# Editing a minibinder against a DUF4252 domain-containing protein

The target was a DUF4252 domain-containing protein from Prevotellaceae.

Target sequence: MKRKVFIFIMWLAAVITAQAQSGLSVSLLFEGKIIPQERMIETRVKGKSLTKYQLSFFRSVRFDLMDVKDIRRIRNLVEQDQQHSINSQSQKNHSLETIMLQLPKENGKNRYLCYKRLNSEITVVYMEGSLSSLDNLKNILK

Starting binder: NEKESAKALLLLFQRATSKDMKEFNIKPADADDDDNATVTFSGGGVTVKVSDKQLRLIFLAALGEKSVAELIAELE

Here is the predicted structure of the unmutated complex.
């Protein structure tokens, strides 16, 4: 009985680890494992208006970071997911840094991850849908 | 009015709390109105109905190069 419980716990740990390797590294951020949930503003969008943007899912987290080590930790998560991207766009100047990724399709949906740092304000966005490119999204937003 | 509602929405995106809801007189979403988008801010468990114009502002704040402050200033 104790051996079955130990095996079940080890199995759960293996499943969680496999999801982190097969999923996005930024999932840890969205789950509140890097920045506590009470320090983040999570924004979810629901409704018919998402189809105007050719999206079926939109979720973001936003928070302020002043500590360089914490900023680097978030950037490292984004860079890990960038290694699996099929397209990426980035820019950086004194006050603004953006990294915009198109990720491989999953379950027939296009997936996108966007990172923005404006001074101390960081926003990370995850989107899914039929949207064919980030350039198309930018055009729809114009 | 719509301009004040857009400012409140952008401030919720930036720093939502239950105090901000009361201070800006923002009403939670009514489940019976399905014609618009609904945005949920997890910081206070706040769900708000938004127009198409307001949803665009949220996306610009999240994805665009302008800050919330710059977007609010453009509403004036």
């Amino acid at each position: 009985m104790k051996r079955k419980v130990f095996i079940f716990i080890m199995w759960l740990a293996a499943v969680i680890t496999a999801q982190a390797q097969s999923g996005l590294s930024v999932s840890l951020l969205f789950e509140g494992k890097i920045i506590p949930q009470e320090r983040m503003i999570e924004t979810r969008v629901k409704g018919k208006s998402l189809t105007k943007y050719q999206l079926s899912f939109f979720r973001s987290v936003r928070f302020d970071l002043m500590d360089v080590k914490d900023i680097r930790r978030i950037r490292n998560l984004v860079e890990q997911d960038q290694q699996h991207s099929i397209n990426s766009q980035s820019q950086k100047n004194h006050s603004l840094e953006t990294i915009m990724l198109q990720l491989p399709k999953e379950n027939g949906k296009n997936r996108y991850l966007c990172y923005k740092r404006l001074n101390s304000e960081i926003t990370v966005v995850y989107m899914e849908g039929s949207l064919s490119s980030l350039d198309n999204l930018k055009n729809i937003l114009k | 009015n719509e301009k004040e509602s857009a400012k409140a929405l952008l401030l919720l995106f930036q720093r939502a709390t239950s105090k901000d809801m009361k201070e800006f007189n923002i009403k939670p979403a009514d489940a019976d109105d399905d014609d618009n988008a609904t945005v949920t801010f997890s910081g206070g468990g706040v769900t708000v109905k938004v127009s198409d114009k307001q949803l665009r502002l949220i996306f610009l704040a999240a994805l665009g190069e302008k800050s919330v402050a710059e977007l609010i200033a453009e509403l004036e």

All structures and changes in binding were predicted by computer, not measured in the lab.

## Candidate 1: Leu12Met and Val39Gln

Binder Leu12, in the first helix, grazed target Ile41, and binder Val39, in the first strand, grazed target Thr43 through Val45. These edits probably left the binder holding far less tightly, so the starting design remained the incumbent. Gln39 hydrogen-bonded to target Thr43, but the binder's backbone pairing with the target strand slipped out of register, which may have outweighed the new bond.

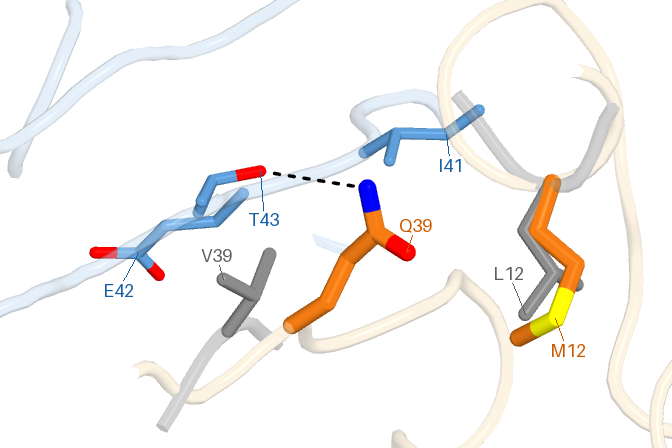
Val39Gln and Leu12Met near target Ile41 and Thr43, with the old binder overlaid on the new pose (old side chains gray, new ones orange, target residues blue). Only one of the repeated predictions is pictured each time, with dashes for its possible hydrogen bonds; the text goes by what most predictions agree on, which may be fewer bonds.

## Candidate 2: Ala16His and Phe59His

The binder's loop residue Ala16 brushed target Ile41, while its third-helix Phe59 nestled against target Leu50, Tyr53, Phe58 and Leu141. Swapped into the incumbent, the pair severely impaired predicted binding. No reliable binding arrangement emerged. Polar histidine plausibly suited that hydrophobic patch poorly, though neither edit was tried alone.

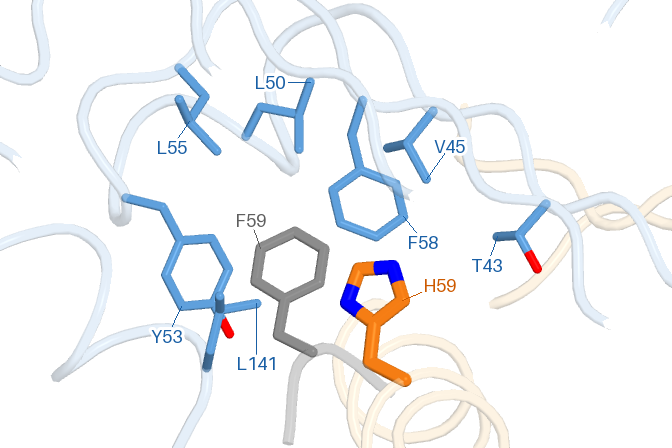
Phe59His among target Leu50, Tyr53, Phe58 and Leu141.

## Candidate 3: Arg15Lys, Arg56Gly and Ala61Ser

Binder Arg15 skimmed target Ile41. In the binder's third helix, Arg56 leaned on target Leu141 and hydrogen-bonded to its backbone, while Ala61's backbone bonded to target Lys116. With the incumbent as the baseline, the edits lowered predicted affinity. Ser61 kept its bond, but Gly56 lost the arginine's contacts and part of the strand pairing disappeared. Glycine may also have loosened the helix.

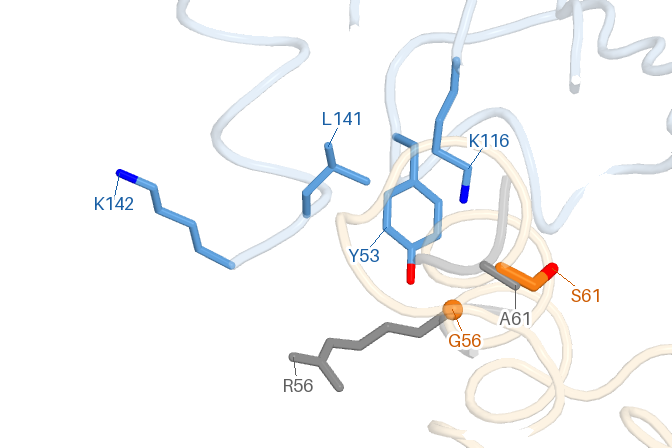
Arg56Gly and Ala61Ser with target Tyr53, Lys116 and Leu141.

## Candidate 4: Ala37Ile, Arg56Glu and Leu63Gln

Binder Ala37, in a loop, lightly touched target Val45, Lys46 and Ser49. Binder Arg56 held target Leu141, and binder Leu63 rested on target Cys114, Val125 and Met127. The prediction classed this candidate as strongly affinity-reducing. The binder could not be placed with confidence. Likely liabilities included a polar amide on a hydrophobic surface and a glutamate unable to donate arginine's hydrogen bond.

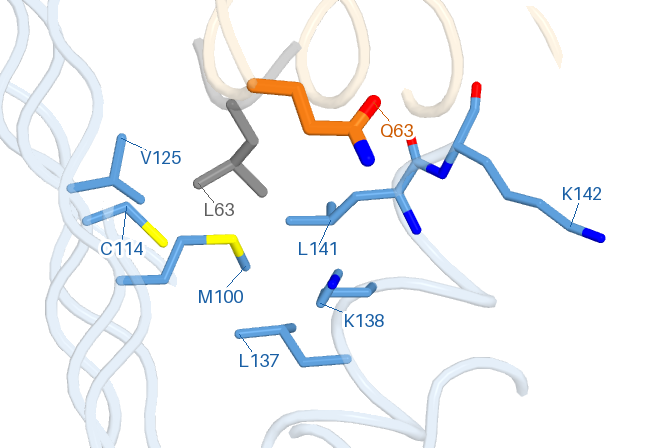
Leu63Gln near target Cys114, Val125 and Leu141.

## Candidate 5: Ala37Lys, Val39Ile and Phe41His

Binder Ala37 and Val39 made glancing contact around target Val45, and binder Phe41, in the first strand, lay against target Thr43. The trio probably left binding much weaker. The binder shifted, with its Lys37 meeting target Ser49 and its His41 reaching target Gln37 and Glu38. Ile39's backbone paired with target Thr43 and Arg44 as the original strand bonds vanished, again suggesting that the register mattered.

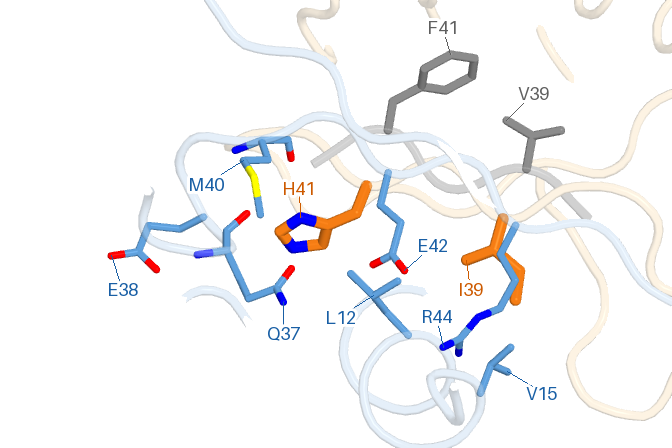
Phe41His and Val39Ile near target Gln37, Glu38, Glu42 and Arg44, with the old binder overlaid on the new pose.

## Candidate 6: Ala61Tyr, Glu65Leu and Lys66Tyr

Binder Ala61 bonded through its backbone to target Lys116. In the following binder loop, Glu65 rested on target Leu96 and Lys66 grazed target Lys116. Introduced into the incumbent, these edits impaired modelled binding. Tyr61 added a hydrogen bond to target Glu121, Leu65 moved to target Lys138, and Tyr66 found no stable partner. Binder Phe41 lost target Thr43, so the local gains may have cost fit elsewhere.

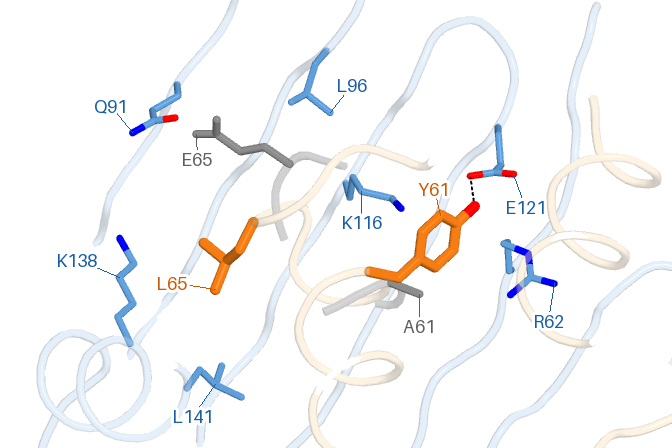
Ala61Tyr and Glu65Leu with target Leu96, Lys116, Glu121 and Lys138.

## Candidate 7: Arg15Asn and Ser42Gly

Binder Arg15 hardly reached target Ile41, while binder Ser42, just past the first strand, paired backbones with target Glu42. Relative to the incumbent, predicted affinity stayed near baseline, and the edits were not kept. Asn15 remained peripheral and Gly42 preserved the pairing, presumably because that bond needed no side chain.

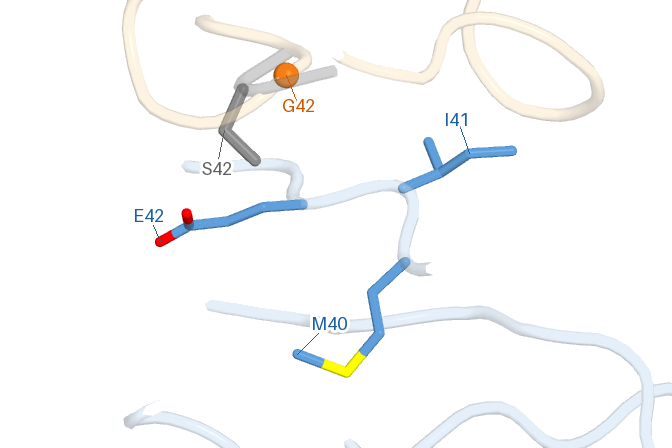
Ser42Gly beside target Met40, Ile41 and Glu42.

## Candidate 8: Phe13Glu and Ile58Val

The binder's first-helix Phe13 lay across target Thr43 and Arg62, and its third-helix Ile58 brushed the same threonine. The computed verdict was affinity-reducing. Glu13 formed a salt bridge with target Arg62, and Val58 kept only a faint contact. The charge pair may have been a poor trade for aromatic packing, although the smaller valine could have contributed.

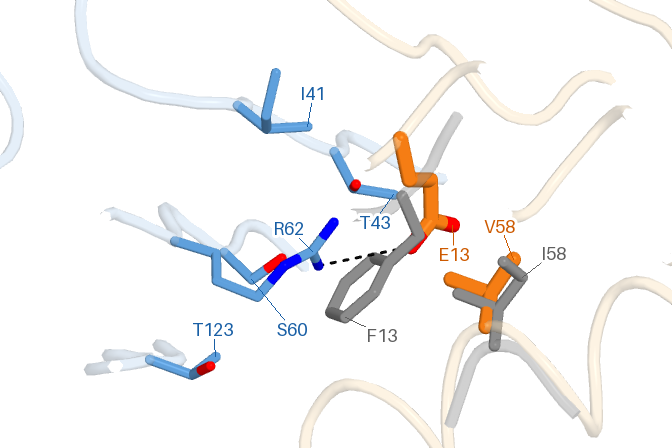
Phe13Glu and Ile58Val near target Thr43 and Arg62.

## Candidate 9: Gln14Ala, Asp34Glu and Ala62Tyr

Binder Gln14's backbone bonded to target Arg62, and binder Asp34 grazed target Lys48. The binder's third-helix Ala62 sat loosely by target Phe58, Lys116, Thr123 and Val125. The edits probably left the binder attached less tightly. Ala14 kept the bond, Glu34 stayed marginal, and Tyr62 pressed against target Phe58, Thr123 and Val125 while hydrogen-bonding to target Thr43. These richer contacts did not explain the decline.

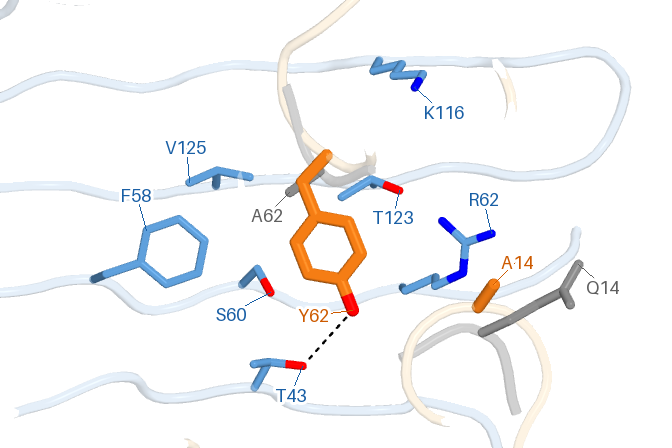
Ala62Tyr and Gln14Ala with target Thr43, Phe58, Arg62 and Val125.

## Candidate 10: Gln14His, Arg56Gly and Ala61Gly

Binder Gln14, Arg56 and Ala61 hydrogen-bonded to target Arg62, Leu141 and Lys116, respectively. Placed in the incumbent, the edits sharply impaired predicted binding. His14 gained packing against target Arg62 and a bond to target Glu121, but both glycine positions lost their bonds. Two flexible glycines may have destabilized the third helix.

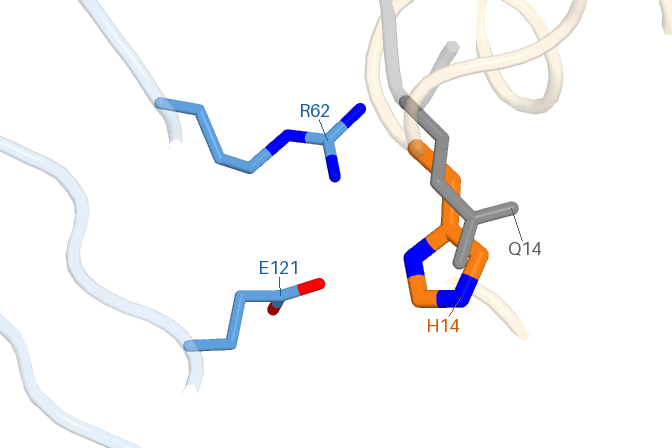
Gln14His beside target Arg62 and Glu121.

## Candidate 11: Gln14Phe, Ala16Pro and Phe59Leu

Binder Gln14 bonded to target Arg62, binder Ala16 skimmed target Ile41, and binder Phe59 occupied the patch around target Tyr53. Against the incumbent, the edits lowered expected affinity. Phe14 and Pro16 settled against their existing partners, but Leu59 no longer reached target Leu50, and binder Leu63 lost target Val125. As with histidine earlier, position 59 may have missed its large hydrophobic ring.

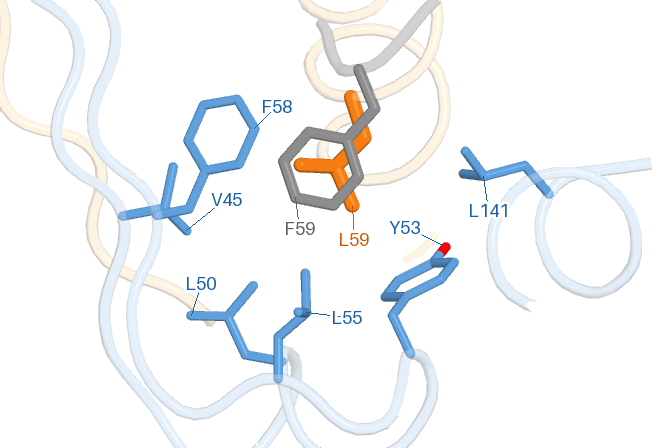
Phe59Leu among target Leu50, Tyr53, Phe58 and Leu141.

## Candidate 12: Asp34Leu and Asn36Gly

In the loop before the binder's first strand, Asp34 and Asn36 only brushed target Lys48 and Ser49, respectively. The prediction classed the pair as affinity-enhancing, and this candidate became the incumbent. Leu34 lay against target Lys46 and Gly47, both new residues paired backbones with target Lys48, and Gly36 also bonded to target Ser49. Glycine's flexibility and leucine's packing may together have let the loop extend the strand pairing.

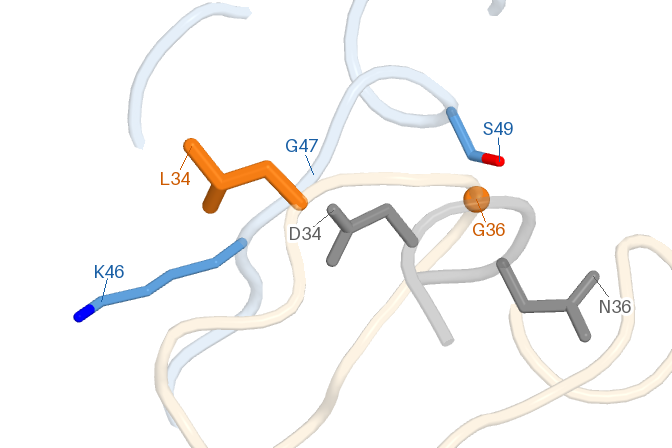
Asn36Gly and Asp34Leu with target Lys46, Gly47 and Ser49.

## Candidate 13: Phe24Tyr, Ile26Leu and Val39Ala

Binder Phe24, in the second helix, and Ile26, in the next loop, had no lasting target contact, while binder Val39 now rested on target Val45. The edits probably left the binder holding more tightly, and all were carried forward. Tyr24 and Leu26 stayed off the interface and Ala39 touched it only lightly, but binder Ile58 gained target Val45 and Phe58, and binder Leu55 shifted onto target Leu50. Unlike the larger glutamine and isoleucine, alanine may have made room for the third helix, though its effect was not isolated.

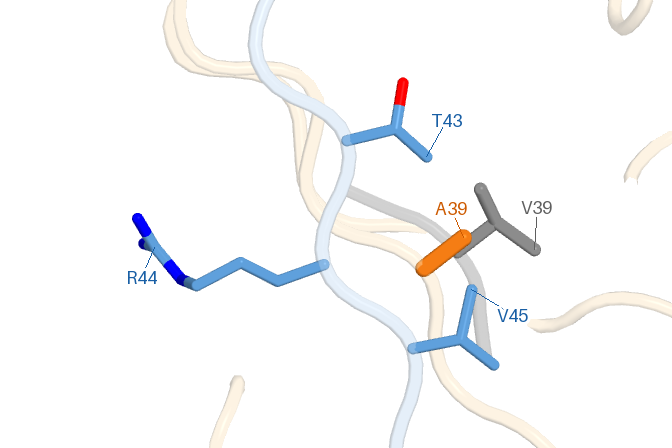
Val39Ala beside target Thr43, Arg44 and Val45.

## Candidate 14: Arg15Tyr, Ile58Thr and Glu65Val

Binder Arg15 grazed target Ile41, and binder Ile58 sat against target Val45 and Phe58. Binder Glu65 touched target Leu96 and hydrogen-bonded to target Gln91. Swapped into the incumbent, the edits greatly impaired computed binding. The placement was too uncertain to reveal contacts, but polar threonine at a hydrophobic site was one plausible cause.

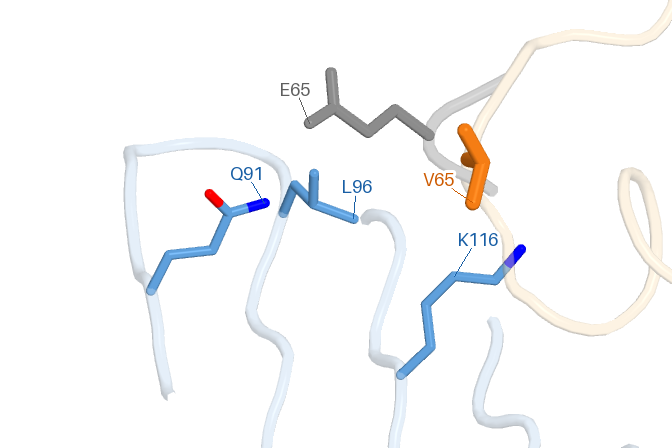
Glu65Val near target Gln91, Leu96 and Lys116, with the candidate overlaid on the earlier design's pose.

## Candidate 15: Ala8Gly, Glu65Asp and Val68Ile

Binder Ala8 and Val68, in the first and fourth helices, had no consistent target partner, while binder Glu65 contacted target Gln91 and Leu96. With the incumbent as the baseline, the edits raised predicted affinity and were adopted. Gly8 stayed off the interface and Asp65 kept only faint contacts, but Ile68 reached target Arg62 and binder Ala62's backbone gained a bond to target Lys116. These gains may have outweighed the losses at position 65.

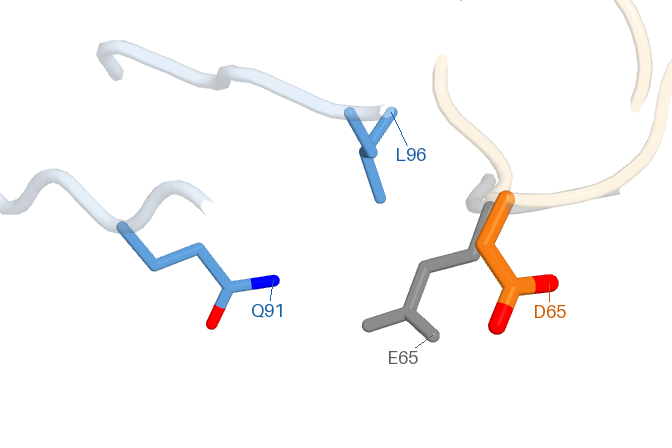
Glu65Asp near target Gln91 and Leu96.

## Candidate 16: Leu60Ala and Ala69Asp

The binder's third-helix Leu60 leaned on target Leu141, and its fourth-helix Ala69 had no regular target contact. The pair was computed to be roughly affinity-neutral, so the incumbent stayed. Ala60 gave up that packing and Asp69 added none, while binder Asp52 and Arg56 picked up target Tyr53, perhaps compensating.

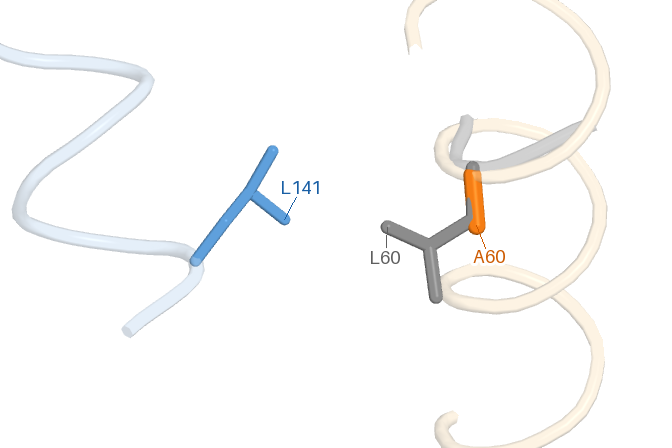
Leu60Ala beside target Leu141.

## Candidate 17: Ala16Pro, Asp35Asn and Ser42Gln

Among these binder loop residues, Ala16 now rested on target Ile41, Asp35 had no stable target partner, and Ser42 paired backbones with target Glu42. The edits probably left binding weaker and were dropped. Pro16 kept its contact, Asn35 brushed target Lys48, and Gln42 added packing against target Glu42. The contacts offered no explanation, although proline may have strained its loop.

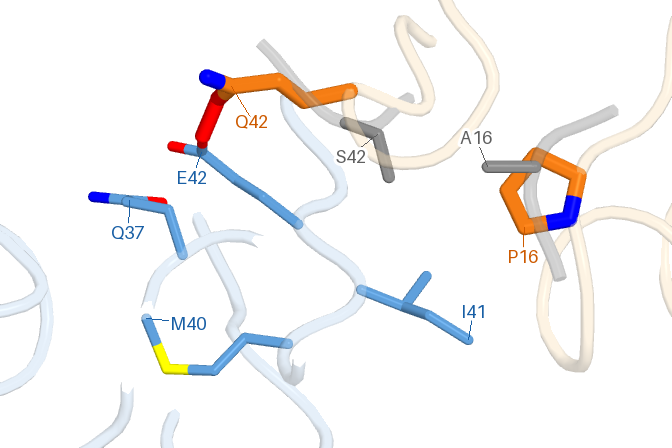
Ser42Gln and Ala16Pro near target Ile41 and Glu42.

## The final design

Candidate 15 was the best overall, with predicted binding far better than that of the starting design. It carried Ala8Gly, Phe24Tyr, Ile26Leu, Asp34Leu, Asn36Gly, Val39Ala, Glu65Asp and Val68Ile.

Final binder: NEKESAKGLLLLFQRATSKDMKEYNLKPADADDLDGATATFSGGGVTVKVSDKQLRLIFLAALGDKSIAELIAELE

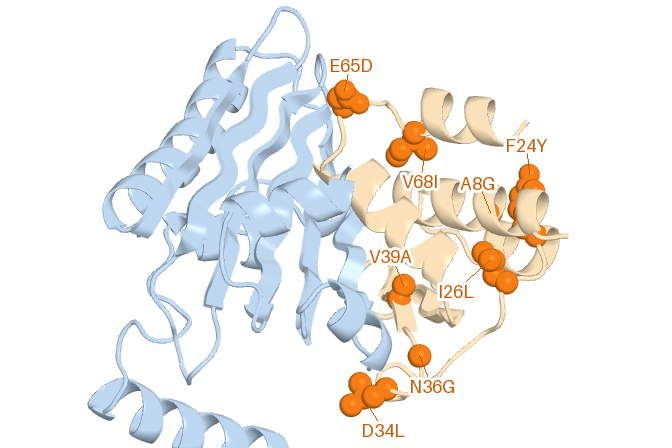
The final complex, with the target pale blue, the binder pale orange and side chains that differ from the start as orange spheres.

## What this target wants from a binder

The predictions favored backbone pairing from binder positions 34, 36, 38, 40 and 42 along target Glu42 through Ser49, with leucine at binder position 34, glycine at 36 and a small residue at 39. Binder Phe13 and Phe41 supplied aromatic packing against target Thr43, and binder Phe13 and Ile68 covered target Arg62.

They also favored a hydrophobic face on the binder's third helix: Leu55, Ile58 and Phe59 against the patch around target Tyr53 and Phe58, and Leu63 against target Cys114, Val125 and Met127. Around it, acidic binder Asp52 paired with target Lys52, binder Arg56 donated hydrogen bonds to the target's C-terminal backbone, and the small binder residues Ala61, Ala62 and Gly64 offered their backbones to target Lys116.

Because edits came in groups, single-position lessons remained inferences. The predictions disfavored candidates that shifted the strand register, put glycine in the third helix, added bulk at binder positions 61 or 62, or placed polar side chains at 13, 41, 58, 59 or 63.